# Reviewing a minibinder against a Chitinophagaceae N-acetyltransferase domain-containing protein

A lysine projects from a helix at this binding site, offering both a charged tip and a long nonpolar stem. It belongs to the target, an N-acetyltransferase domain-containing protein from Chitinophagaceae, whose site also includes a strand and an N-terminal loop.

Target sequence: MNNLLETREGGALVVKVASQEEFDKIHQFNHETFADEIPQHEKREDGKLVDAFHEKNTYIVALEGEELVGMVCYNAIRPFSLDKKMDNLDSFLPPHHNLVEIRLFAVKKNKRKQGIAIAMLKHLIPSLVAKGYDLGVISASLKELELYHNIGAVPFGSLVGTKDVPYQPLYFHINNLKGAFKVEGK

Starting binder, 65 residues: EDENRVYILRDKDGNVITVVTNTEIAEFGMTEEEFEEAVKALENGDPVDKKLMIKLLKLLAYFKV

Predicted starting complex, target first:
């Protein structure tokens, strides 16, 4: 027990909703992840990639000091990214009142498997519940499907994206999440 | 506007055991200082208040990754 447990320096990781002061770091992280590592976008000389939906996005970021080590965003204003990648999105979905799209969920390559993704979800899910969203959609890489299945996400439709960078659309009931996520209505 | 301080506990091999926020620590009846003290005592095998250790162990079991 005692020789198996180490802590990080207390409170070293902060998870928060991004303000304008984090946007430059977000655009750099977006480029590192989705142009350099996972080449679904062309590389840019300035090393920054502004998401096409940036003006509608709410970003949740994980910070180690001044370093952005992970992000996820959400947007509820249609059209979604997924609306542009498939026809008749709503026809695939179960009954719901308030739909939200989750995108750009990533952890810095050298920081993965260290709990940062879970930390971001522990902030994200209560935020979505508090805003009254009941159904979420996300497009998952094929490597992530088991993770999303374990939290109750359901695949729908055909793969989207490119042959080299395919994504599986999934939906999930925000209020029904279990396990490492805590969702309470109190 | 909202932010969480996040504590990630790992074993000696670097595997993540538990991920908890300051809010979840408070929900289990501990201040962050008490939580950090109890974790350090657990790591070192040092004695610590029995009630505090029970709170920590319940939290670790609940949020086990």
């Amino acid at each position: 027990m005692n020789n198996l447990l180490e802590t990080r320096e207390g409170g070293a990781l902060v998870v928060k909703v991004a303000s304008q002061e984090e946007f430059d770091k977000i655009h750099q992280f977006n480029h590192e992840t989705f142009a350099d590592e996972i080449p679904q976008h062309e590389k840019r000389e300035d090393g920054k990639l502004v998401d096409a939906f940036h003006e509608k996005n709410t970003y949740i970021v994980a910070l180690e000091g001044e370093e952005l080590v992970g992000m996820v965003c959400y947007n509820a204003i249609r059209p979604f990214s997924l609306d542009k990648k498939m026809d008749n999105l709503d026809s695939f979905l179960p009954p719901h009142h308030n739909l939200v799209e989750i995108r750009l969920f990533a952890v810095k390559k050298n920081k993965r498997k260290q709990g940062i993704a879970i930390a971001m979800l522990k902030h994200l899910i209560p935020s979505l519940v508090a805003k009254g969203y009941d159904l979420g959609v996300i497009s998952a890489s094929l490597k992530e499907l088991e993770l999303y299945h374990n939290i109750g996400a359901v695949p729908f439709g055909s793969l989207v994206g490119t042959k080299d960078v395919p994504y599986q659309p999934l939906y999930f009931h925000i209020n029904n999440l279990k396990g490492a996520f805590k969702v309470e209505g109190k | 506007e909202d932010e969480n301080r996040v504590y990630i506990l790992r074993d000696k091999d670097g595997n993540v055991i538990t991920v908890v926020t300051n809010t979840e620590i408070a929900e289990f009846g501990m201040t962050e200082e008490e939580f950090e003290e109890a974790v350090k005592a657990l790591e070192n095998g040092d004695p610590v208040d029995k009630k505090l250790m029970i709170k920590l162990l319940k939290l670790l079991a609940y949020f086990k990754v």

Every structure and outcome here comes from computational prediction, and none has been tested in the laboratory.

At the start, the binder's first strand pairs with the target backbone at L13 and V15, while its second strand lies against target I118, A119 and the lysine, K122. Its first helix also reaches K122, and its second meets the target's N-terminal loop. Each variant is built on the best design so far, called the incumbent.

## E24Q

Binder E24, in the first helix, rests against target K122 and forms a salt bridge with it. Changing it to glutamine is predicted to destabilize the complex severely. No reliable binding arrangement emerges. Glutamine has nearly the same size and shape, so the missing charge is the likely cause.

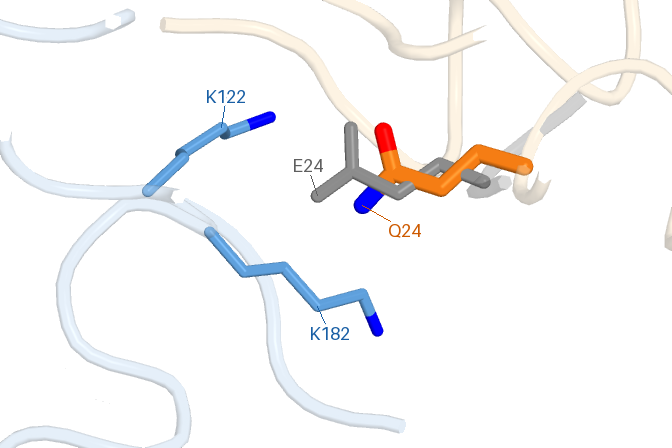
E24Q near target K122 and K182, with the old side chain gray, the new one orange and target residues blue. These views use one predicted model apiece and draw its polar contacts as dashes; the text follows the consensus of the predictions, so the two can differ.

## E36L

Binder E36, in the second helix, has no persistent contact with the target. Leucine here is predicted to be helpful, and the variant becomes the incumbent. L36 makes no lasting contact either, so the contacts do not explain the gain.

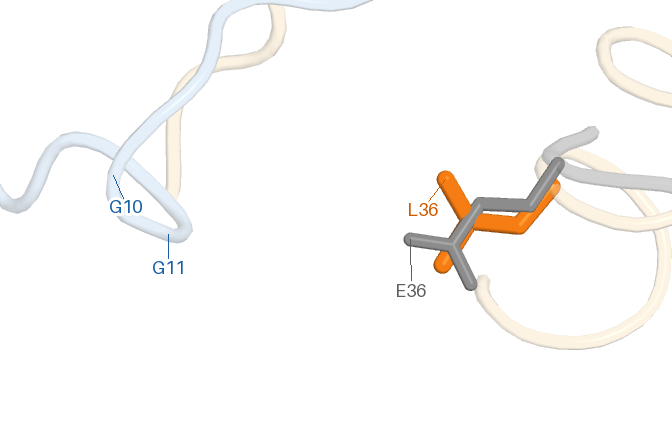
E36L with target G10 and G11.

## R5Y and E43D

Binder R5, in the first strand, grazes target L13, while E43, in the second helix, lies against target L5 and E6 and hydrogen-bonds to the T7 backbone. The pair is strongly disfavored by the calculation. The binder can no longer be placed with confidence. Aspartate may be too short to reach T7, but the tyrosine could equally be responsible.

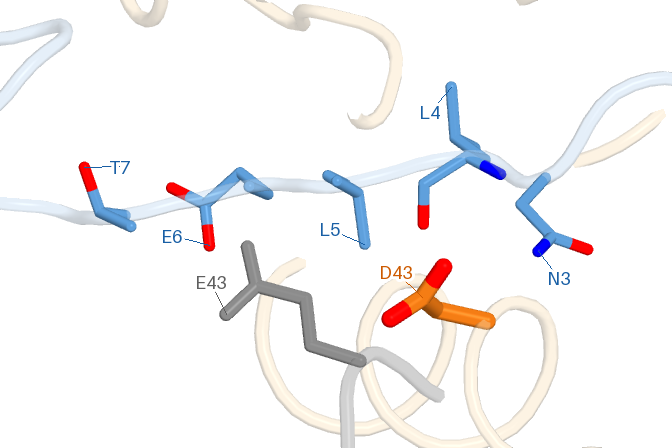
E43D beside the target loop from N3 to T7.

## I8A

Binder I8, in the first strand, nestles among target R8, Q114, G115 and I116. With alanine there, the design is predicted to bind far more weakly. No dependable complex is found, probably because a methyl group cannot fill the space between these target segments.

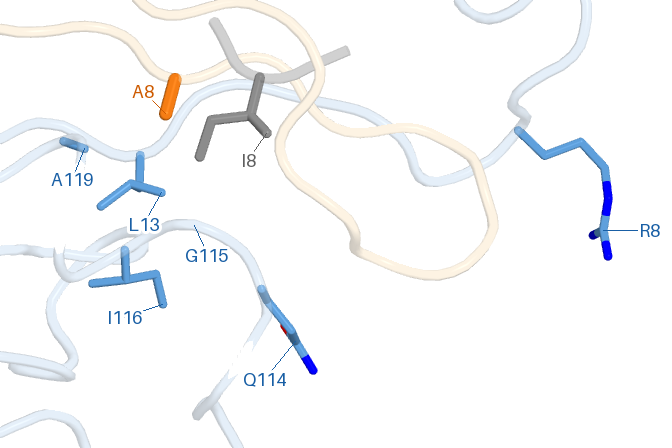
I8A among target R8, Q114, G115 and I116.

## L60W

Binder L60 sits in the third helix without regularly touching the target. Tryptophan is predicted to diminish binding. W60 reaches target L5, but binder V16 loses contact with target G115, suggesting that the bulky ring disturbs the fit elsewhere.

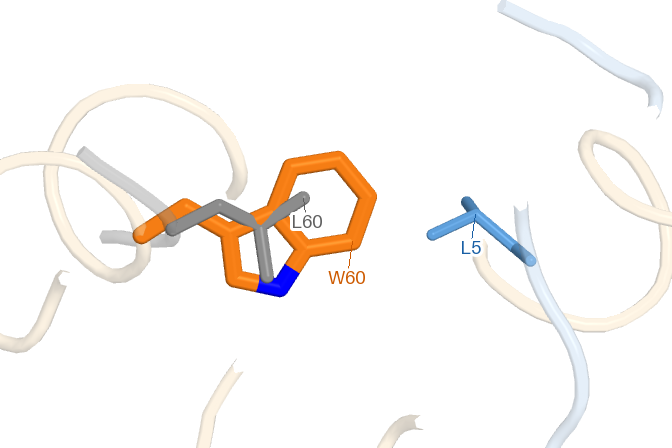
L60W beside target L5.

## N4M

Binder N4, in the first strand, pairs with the backbone of target V15 and hydrogen-bonds to H123. Methionine is predicted to stabilize the complex and is carried forward.

M4 keeps the backbone pairing and lies against target V15, K122 and H123. Binder K12 gains contact with target N3 and binder V19 with K122, while binder V6 leaves V15. A flexible nonpolar chain seems to suit this patch better than a short amide, even at the cost of a hydrogen bond.

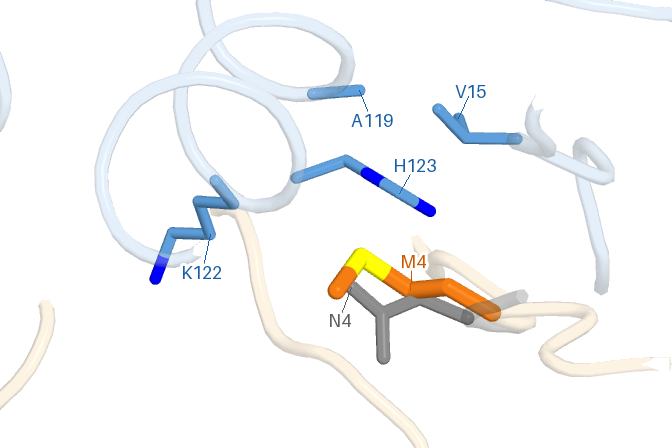
N4M with target V15, A119, K122 and H123.

## M4I and E24L

Binder M4 covers target V15, K122 and H123, and binder E24 pairs with the charge of K122. Changing both is predicted to be very harmful. There is no trustworthy arrangement to inspect. Given E24Q, losing the salt bridge could be enough, which leaves the effect of isoleucine unknown.

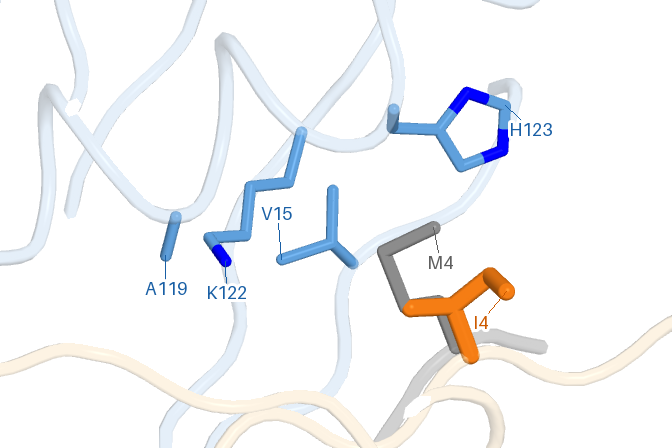
M4I laid onto the earlier design's pose, near target V15, A119, K122 and H123.

## D2E and A61K

Binder D2, in the opening loop, brushes target V15 and H123, while A61, in the third helix, has no stable partner on the target. Together the changes are predicted to be harmless but offer no clear gain, so the incumbent stays. Neither new residue engages the target consistently, which may explain the tolerance.

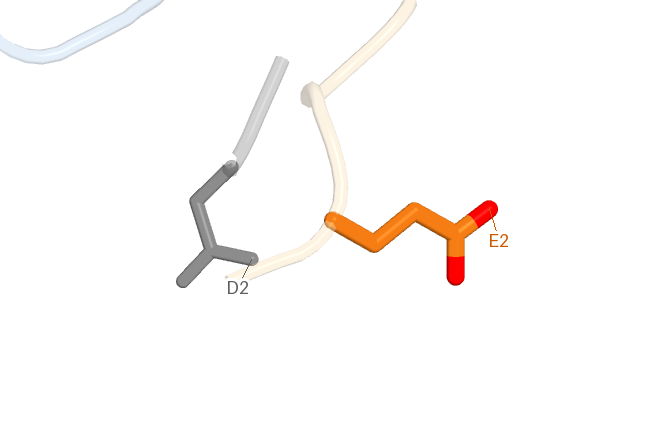
D2E, with no target residue close enough to draw.

## L9I and V19T

Binder L9, in the first strand, lightly touches target L5. Binder V19, in the second, sits against target I118, A119 and K122, with a hydrogen bond from its backbone to the lysine. The pair is predicted to diminish binding sharply.

I9 meets target L4. T19 keeps the backbone bond and adds another to K122 but loses valine's packing, and binder V16 parts from target G115. A hydroxyl on this nonpolar helix face is a plausible cause, although neither change is tested alone.

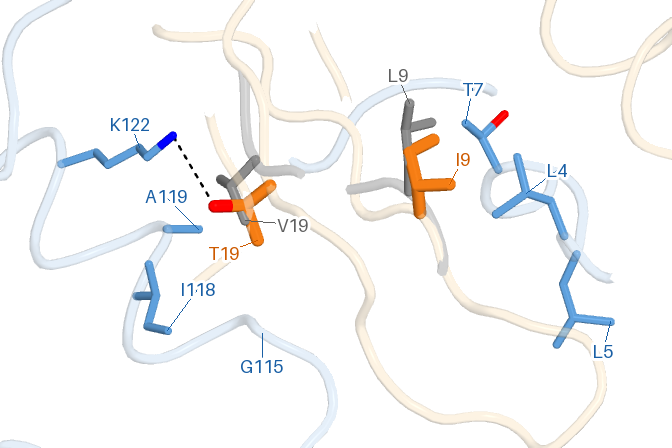
V19T and L9I with target L4, L5, I118, A119 and K122.

## V6I

Binder V6, in the first strand, pairs with the backbone of target L13 and touches A119. The isoleucine variant is predicted to bind more weakly. I6 retains both interactions and reaches target V15, which binder M4 now loses. The extra carbon may simply displace a neighbor.

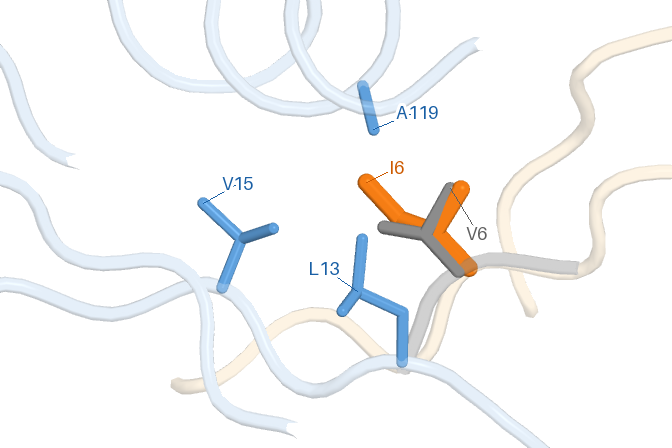
V6I with target L13, V15 and A119.

## Y7F and K40E

Binder Y7, in the first strand, leans on target A12, whereas K40, in the second helix, makes no sustained contact. The calculation disfavors the pair. F7 only skims target G10 and G11, and E40 stays unengaged. The tyrosine hydroxyl may help position the ring, but the charge reversal could also contribute.

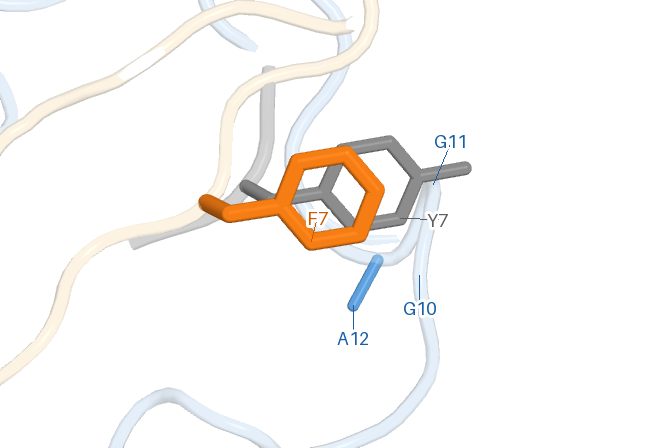
Y7F beside target G10, G11 and A12.

## E24W

Tryptophan replaces binder E24, the salt-bridge partner of target K122. This is predicted to destabilize the complex greatly.

W24 lies against target K182, E184 and G185 and hydrogen-bonds to the K182 backbone. Binder V6 regains target V15, but binder R10 loses a hydrogen bond to Q114, and binder K12 and V16 lose target N3 and G115, respectively. The added surface apparently cannot replace the charge pair.

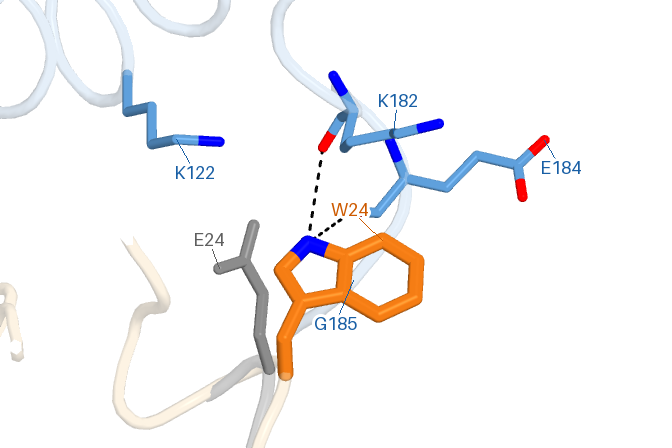
E24W with target K122, K182, E184 and G185.

## R10Y and E43A

Binder R10, in the first strand, pairs with the backbone of target E6 and both touches and hydrogen-bonds to Q114, but sits near the like charge of target R8. Binder E43 contacts target L5 through T7, hydrogen-bonding to T7. The two changes are predicted to boost binding, and both enter the incumbent.

Y10 keeps the bonds to the E6 and Q114 backbones, lies against target T7, R8 and Q114, and hydrogen-bonds to R8. A43 touches only L5. Binder I8 trades target I116 for R8, binder V6 regains V15, and binder K12 pairs with the target L4 backbone. Relief of repulsion near R8 is a likely contributor, though it cannot be separated from E43A.

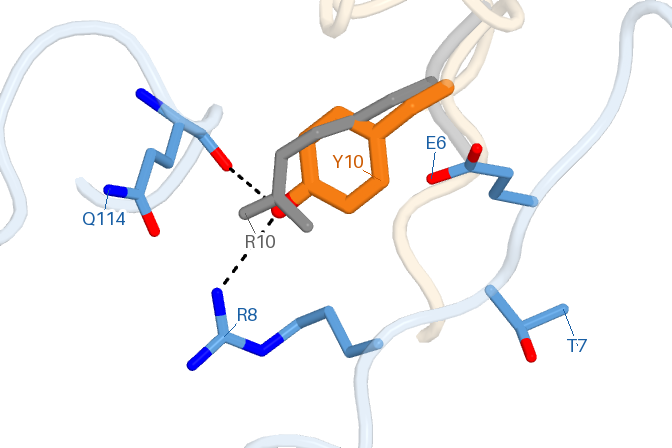
R10Y with target E6, T7, R8 and Q114.

## V6I and Y62K

Binder V6 now touches target V15 and A119 while pairing with L13, and Y62, in the third helix, just reaches target G185. The calculation is indifferent to the pair, and neither change is kept. I6 makes the same contacts as valine, binder M4 again loses V15, and K62 has no regular partner. Either Y62K or the altered incumbent might offset the earlier cost of isoleucine.

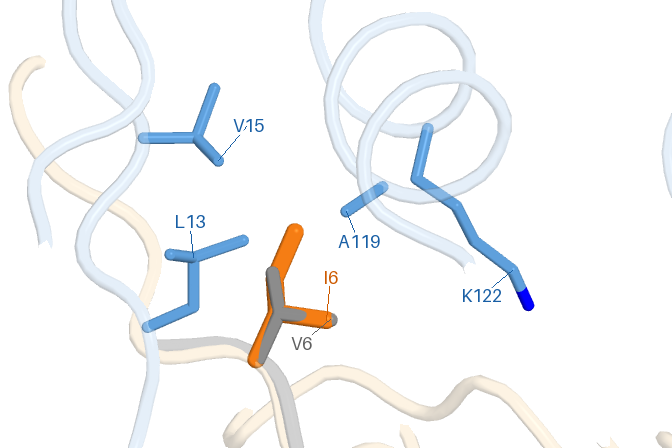
V6I near target L13, V15, A119 and K122.

## K12R

Binder K12, in a loop, rests along target N3, L4 and E6 and pairs with the L4 backbone. Arginine is predicted to be very harmful. R12 bonds only to the backbone of target M1, while binder Y10 loses target T7 and binder V65 loses I118. The charge is unchanged, so the larger, flatter end group probably fits this loop poorly.

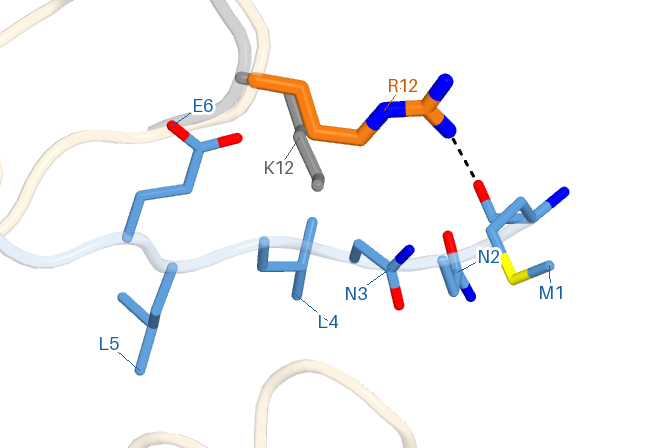
K12R beside target residues M1 through E6.

## D2Q

The backbone of binder D2 hydrogen-bonds to target H123. Glutamine is predicted to leave binding about the same, and the incumbent stands. Q2 only brushes H123, suggesting that this bond contributes little.

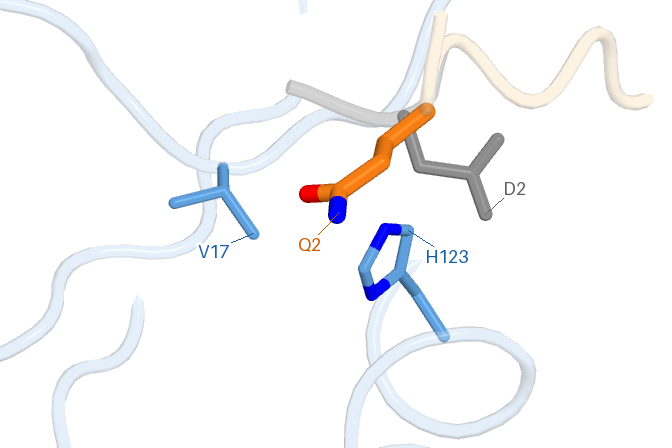
D2Q with target V17 and H123.

## E1S and L60I

Neither binder E1, at the N-terminus, nor L60, in the third helix, holds a contact with the target. This variant is predicted to bind more tightly and becomes the incumbent.

S1 stays free, and I60 grazes target L4. Binder I17 and L42 now also meet L4, and binder Y7 gains target G11, while binder K12 gives up L4 and E6, including the backbone bond. The target loop may settle into a more nonpolar seat, but neither change can be credited alone.

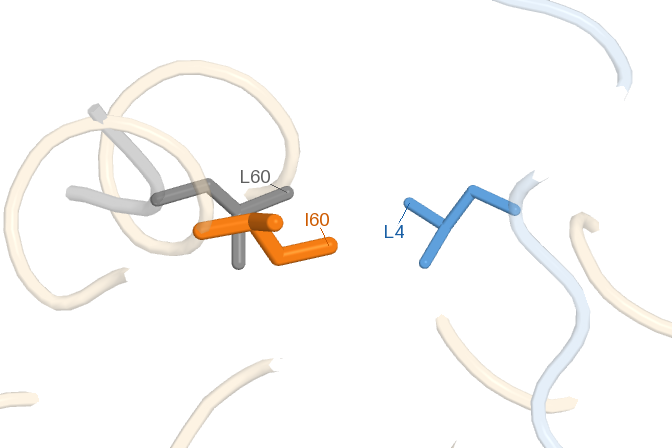
L60I beside target L4.

## The resulting design

The best design overall carries E1S, N4M, R10Y, E36L, E43A and L60I. It is strongly favored over the start by the calculation, and its interface is predicted with confidence.

Final sequence: SDEMRVYILYDKDGNVITVVTNTEIAEFGMTEEEFLEAVKALANGDPVDKKLMIKLLKLIAYFKV

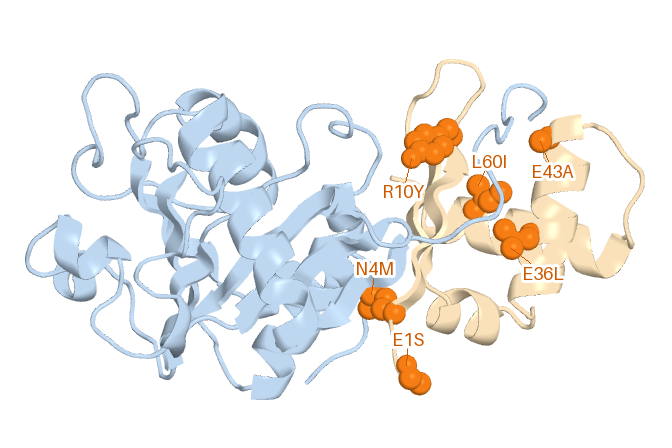
The final complex, with the target pale blue, the binder pale orange and side chains that differ from the start as orange spheres.

## What this target wants from a binder

The predictions favor meeting both parts of target K122: glutamate at binder position 24 for its charge, and nonpolar side chains, methionine at 4 and probably valine at 19, for its stem and the surrounding helix. Binder positions 4 and 6 pair with the target strand, with valine preferred at 6, and position 8 needs nonpolar bulk such as isoleucine against target Q114 and G115. Tyrosines at 7 and 10, alanine at 43, serine at 1 and isoleucine at 60 are supported only by paired changes. Leucine at 36 is favored without a lasting target contact.

The calculation disfavors removing the charge at binder position 24, trimming 8 to alanine, arginine for lysine at 12 and tryptophan at 60. More tentatively, it argues against a polar group at 19 and a positive charge beside target R8. Binder position 2 appears to leave room for variation.